Substitutions in a minibinder against a bacterial FeoA-like protein

The target is a bacterial ferrous iron transporter FeoA-like domain-containing protein. Its binding site is an exposed beta strand, together with the neighbouring helices and loops.

Target sequence: MLTLADLRIGEHGEITGFTDEILSLKLLEMGCLPGTEVILTHHAPFGDPIALKVSGYTLTMRREEAATIQIKRK

Starting 80-residue minibinder: SPEELLRAVRALARGFVAFLKEFIKTVEDEKERKRAQRALKDFKRRVEEARSAREIIRAVKEFDRRTNFKIFMSRADLNQ

Predicted starting complex, target first:
Amino acid sequence: MLTLADLRIGEHGEITGFTDEILSLKLLEMGCLPGTEVILTHHAPFGDPIALKVSGYTLTMRREEAATIQIKRK
Amino acid sequence: SPEELLRAVRALARGFVAFLKEFIKTVEDEKERKRAQRALKDFKRRVEEARSAREIIRAVKEFDRRTNFKIFMSRADLNQ
């Protein structure tokens, strides 16, 4: 199962679901819906945290939270 | 405990401050970059002055409101 934590810089993903019910509530509130395209744009040298382009803004998060967001590669 | 929670959330927030400080330097638009740098400076100050995890969460929300960068600190935000 692919997650946002599996993206490499420059790769595109489409959100398909979530594995953490509680985190999903806040993710939906921030506009991270199933069907939303995300692009990994940057990460710290050791890969954490990461920066994602989502719906015209940059969302930053830890890889452990990104791992709860299911995707398909585009 | 409240003290342990605050320490953990502050450490997490400091990590985002460090990351964003370097990432914002790469923003090409000068006006966007300067606005984000000012907002980050204020965020850092509020993180260091915070006396509770709730205050850090409020600081995150203000930073997110003022910029086109949003911080997802969900583990800290969902703390019971």

All structures here are computed models, and the binding outcomes are predicted from them rather than measured. At the start, a short binder strand pairs with the backbone of target Thr58 and Thr60, while the binder's first helix lays Phe16, Phe19 and Phe23 across the adjoining surface. Each design adds substitutions to the best design so far, and these carry forward only where stated.

The first design, K70L/F72L, replaces two strand residues: Lys70, which lies against target Met30 and Tyr57, and Phe72, which sits among target Leu23, Lys26, Leu27, Met30, Met61 and Glu65. With the starting design as the baseline, the pair sharply lowers predicted affinity. No reliable bound arrangement emerges, so neither loss can be traced structurally.

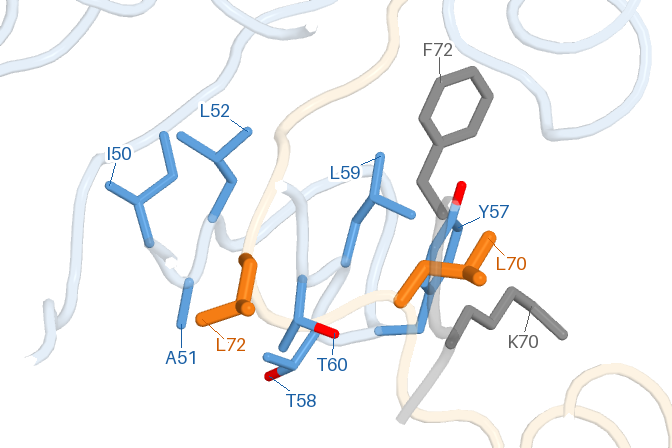
K70L/F72L overlaid on the earlier pose near target Tyr57 to Thr60, with old side chains gray, new ones orange and target residues blue. These views use one predicted model apiece and draw its polar contacts as dashes; the discussion ignores those that don't recur across predictions.

L12I/D64N changes Leu12, which rests on target Arg62 from the first helix, and Asp64, which makes no stable contact from the third. If we introduce both, we see tighter predicted binding, and they carry forward. Ile12 keeps the Arg62 contact and Asn64 grazes target Met30, while binder Asn68 loses target Gly56 and Tyr57. These contacts do not explain the gain.

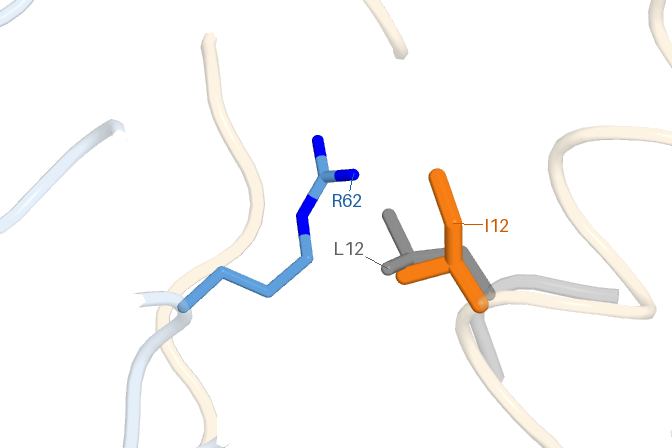
L12I beside target Arg62.

R75L replaces a loop arginine that now only brushes target Ile22 and Leu23. Predicted binding stays about where it was. Leu75 makes no lasting contact, suggesting that this side chain contributes little.

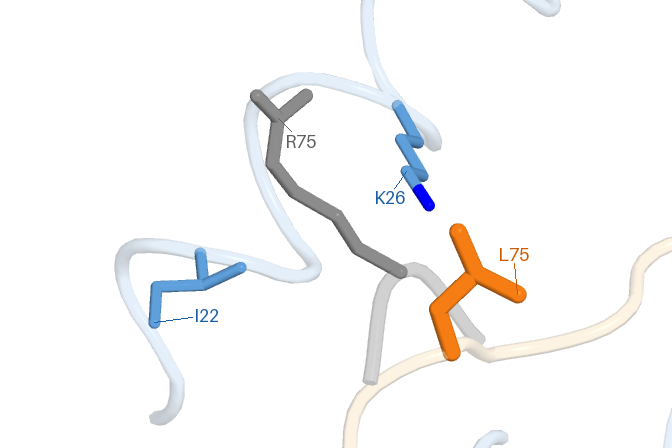
R75L near target Ile22 and Lys26.

F72W/S74I enlarges Phe72, between the target's Leu23 to Met30 helix and its Met61, and replaces loop residue Ser74, which touches target Glu65. The pair appears to impair modelled binding severely. Trp72 gains target Leu59 and loses target Leu23, which Ile74 picks up. Although salt bridges form elsewhere, the larger ring may fit poorly, or isoleucine may strain the loop.

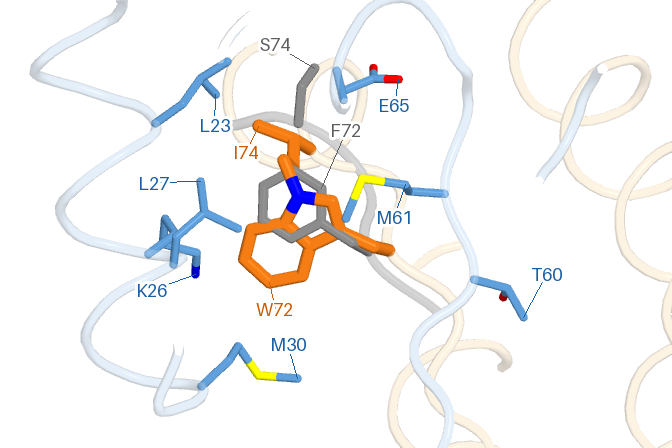
F72W/S74I among target Leu23, Lys26, Leu27, Met30, Met61 and Glu65.

In the first helix, F16Q/T26I changes Phe16, which covers target Pro49, Thr60, Met61 and Arg62, and Thr26, which just reaches target His42. Against the best design so far, it greatly lowers predicted affinity. Gln16 retains Pro49 and hydrogen-bonds to Thr60, and Ile26 settles against His42. These contacts probably cannot replace the broad coverage of the aromatic ring.

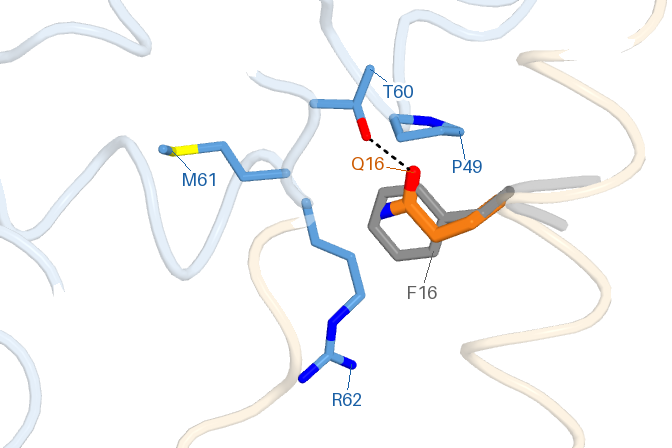
F16Q beside target Pro49, Thr60, Met61 and Arg62.

I12Y puts an aromatic ring where isoleucine meets target Arg62. With this substitution, we see looser predicted binding. Tyr12 still touches Arg62 and adds a hydrogen bond to target Glu65, so its bulk may cost more than that bond returns.

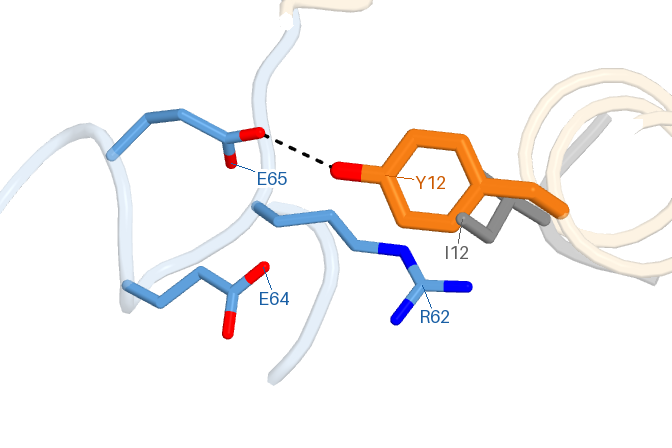
I12Y near target Arg62, Glu64 and Glu65.

F69I alters the strand residue lying on target Thr58. Predicted binding goes up, and the substitution carries forward. Ile69 keeps that contact, while binder Asn68 regains its hydrogen bond to the target Gly56 backbone and its packing against target Tyr57. Beta-branched residues favor strand conformations, so isoleucine may steady the pairing.

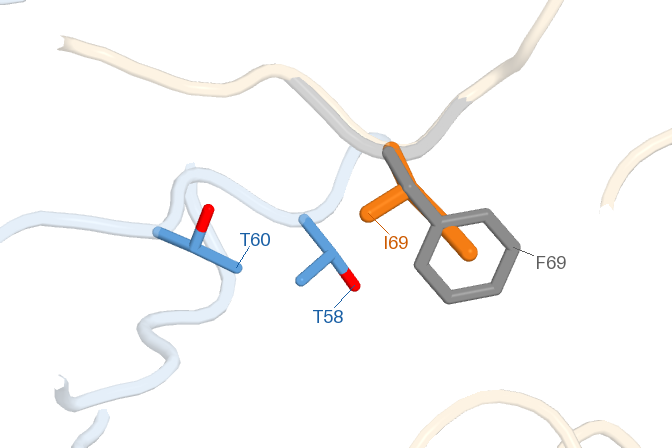
F69I beside target Thr58 and Thr60.

F23K/N64Q replaces Phe23, which spans target His42, Ala51 and Thr58, and Asn64, at the edge of target Met30. It appears to weaken modelled binding greatly. Lys23 keeps His42 and Ala51 but loses Thr58, whereas Gln64 still grazes Met30. Placing a flexible, charged chain on a patch suited to a ring is a plausible cause, though the substitutions are not separated.

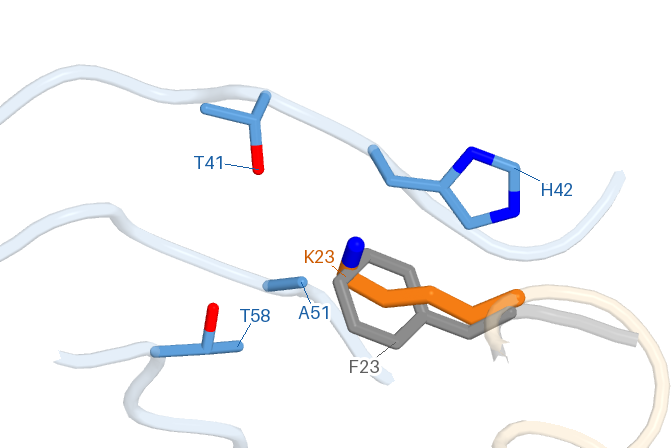
F23K near target Thr41, His42, Ala51 and Thr58.

F72R places a charge where phenylalanine meets target Leu23, Leu27, Met30 and Met61. Relative to the best design so far, predicted affinity falls steeply. Arg72 keeps the backbone pairing and forms a salt bridge with target Glu65, but loses both leucines and Met30. The ion pair seems a poor exchange for hydrophobic burial.

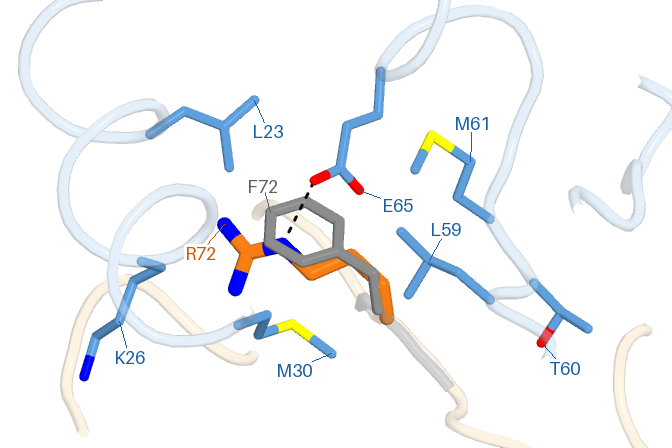
F72R among target Leu23, Lys26, Met30, Met61 and Glu65.

I12W/I69S changes the isoleucines resting on target Arg62 and Thr58, respectively. If we introduce the pair, we see weaker predicted binding. Each new side chain only skims its partner. Tryptophan may be too large for its position, and serine too small to support the strand.

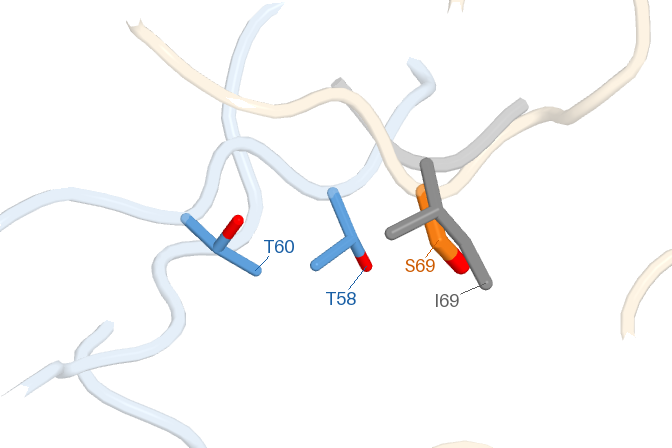
I69S beside target Thr58 and Thr60.

I69N/K70T alters adjacent strand residues, Ile69 on target Thr58 and Lys70 along target Met30 and Tyr57. Predicted binding drops sharply, and the model yields no trustworthy placement. Asparagine's low strand propensity and the loss of lysine's long aliphatic stem could both contribute.

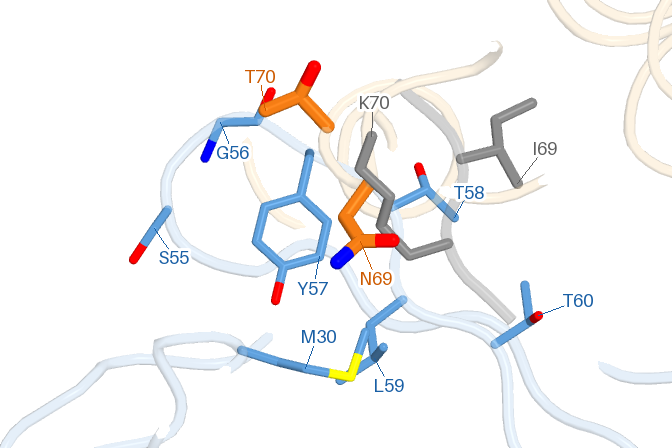
I69N/K70T overlaid on the earlier pose near target Met30, Tyr57 and Thr58.

F23Y/K34R adds a hydroxyl to the ring over target His42, Ala51 and Thr58, and changes a second-helix lysine outside the interface. It appears to have little effect on modelled binding. Tyr23 preserves the ring's contacts and hydrogen-bonds to Thr58, a bond that may merely replace one with water. Arg34 stays clear of the target.

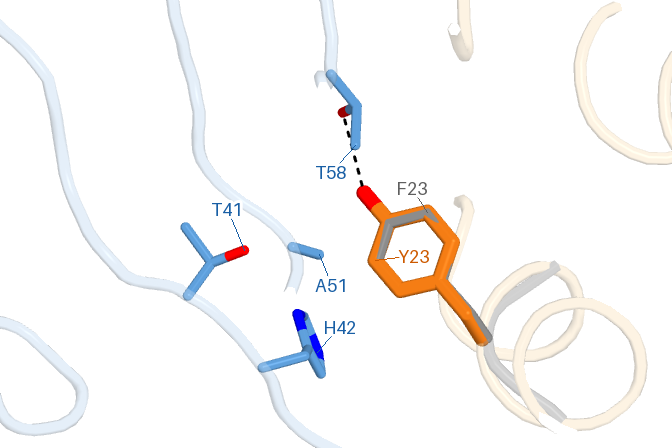
F23Y near target Thr41, His42, Ala51 and Thr58.

I69N/F72L changes Ile69, on target Thr58, and Phe72, in the hydrophobic patch around target Leu27, Met30 and Met61. With the best design so far as the baseline, it strongly lowers predicted affinity. No dependable complex emerges. Each substitution has appeared in another design with this result, so either may undermine the strand, but neither is tested alone.

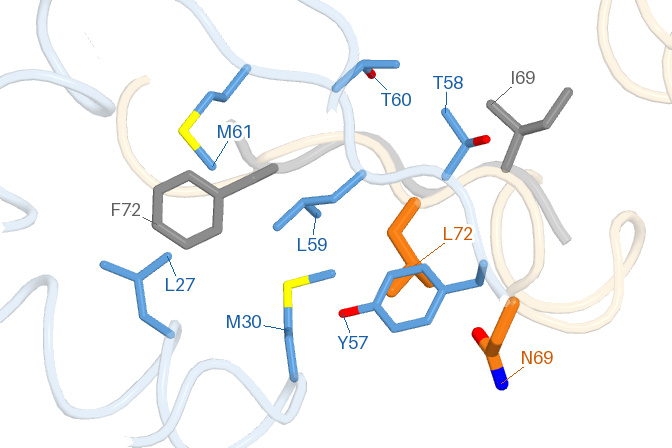
I69N/F72L overlaid on the earlier pose near target Leu27, Met30, Thr58 and Met61.

K31E reverses a charge on the second helix, at a position without stable target contact. On introducing it, we see essentially steady predicted binding. Glu31 is also away from the target, which likely explains the tolerance.

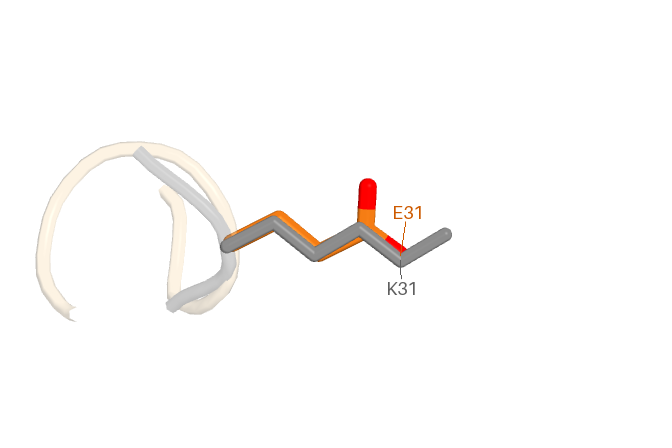
K31E, with no target residue close enough to draw.

F16V/R75V replaces the ring over target Pro49 and Thr60 to Arg62, along with a loop arginine that is currently disengaged. Predicted binding goes down. Neither valine holds a target contact, and binder Lys70 loses a hydrogen bond to target Thr60. Valine at position 16 is probably too short to reach.

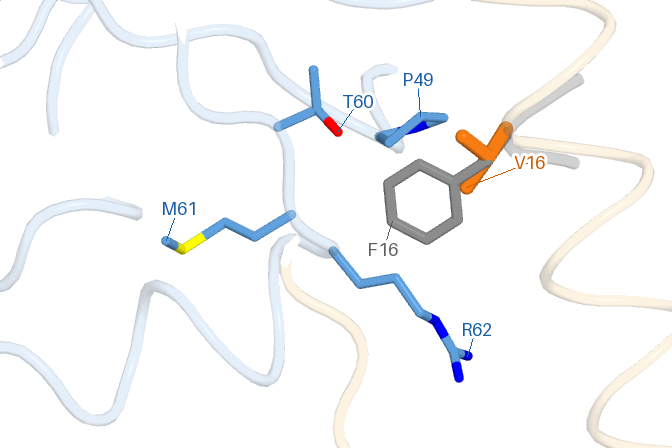
F16V near target Pro49, Thr60, Met61 and Arg62.

F16A removes that same ring from the surface around target Pro49, with no accompanying change. It appears to impair modelled binding. Ala16 has no persistent contact, supporting the inference that the ring's packing matters in itself.

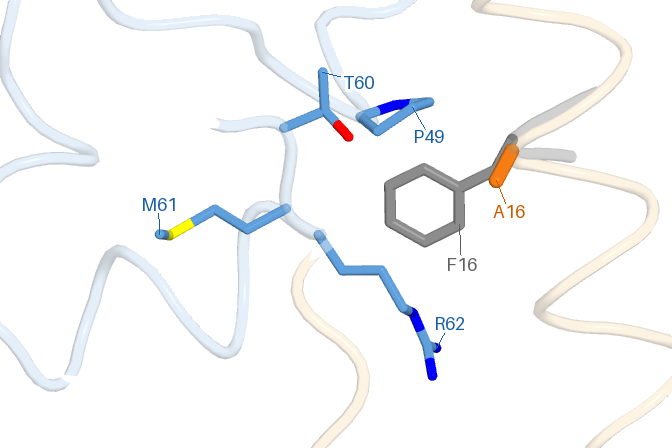
F16A near target Pro49, Thr60, Met61 and Arg62.

I12N/S74G changes Ile12, against target Arg62, and Ser74, now linked to target Glu65 by a backbone hydrogen bond. Compared with the best design so far, it raises predicted affinity, and both substitutions are kept. Asn12 hydrogen-bonds with Arg62 through backbone and side-chain groups, while Gly74 lightly touches target Leu23 and Glu65. Binder Lys70 loses target Met30, and Phe72 loses target Leu23. A better polar match, a more relaxed loop or both could account for the gain.

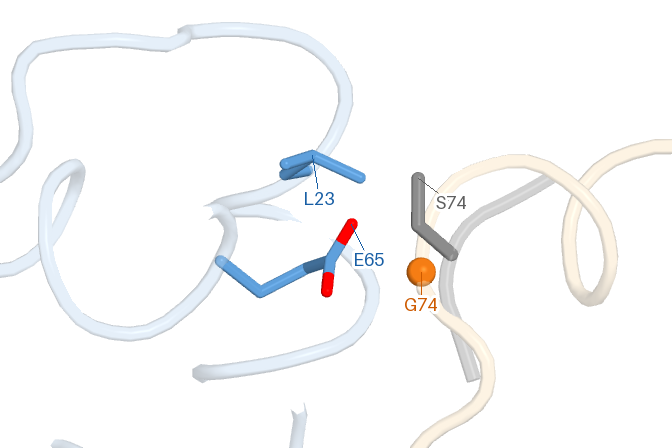
S74G near target Leu23 and Glu65.

This last design is the best overall. It differs from the start by L12N/D64N/F69I/S74G, has a confidently modelled interface and is predicted to bind far better.

Final sequence: SPEELLRAVRANARGFVAFLKEFIKTVEDEKERKRAQRALKDFKRRVEEARSAREIIRAVKEFNRRTNIKIFMGRADLNQ

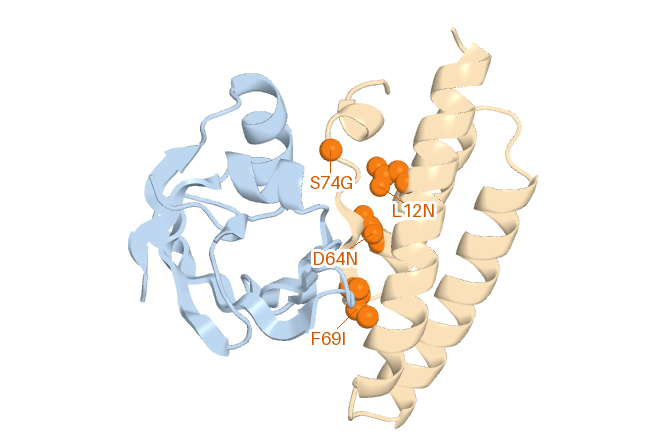
The final complex, with the target pale blue, the binder pale orange and side chains that differ from the start as orange spheres.

For this target, the predictions favor a binder whose residues 68 to 72 pair with the backbone of target Thr58 and Thr60. Isoleucine suits position 69, Lys70 lies along target Tyr57, and phenylalanine at 72 fills the patch formed by target Leu27, Met30 and Met61. The first helix supplies aromatic packing: phenylalanine at 16, phenylalanine or tyrosine at 23, and Phe19, which is broadly engaged but never varied. Asparagine at 12, facing target Arg62, is favored together with glycine at 74.

The predictions argue against large rings at binder position 12, small side chains at 16 and arginine at 72. Paired substitutions also caution, less directly, against glutamine at 16, lysine at 23, small polar residues at 69, replacing Lys70, and leucine or tryptophan at 72. Positions 31, 34 and 75 appear tolerant. An added hydrogen bond or salt bridge is not expected to make up for lost aromatic packing.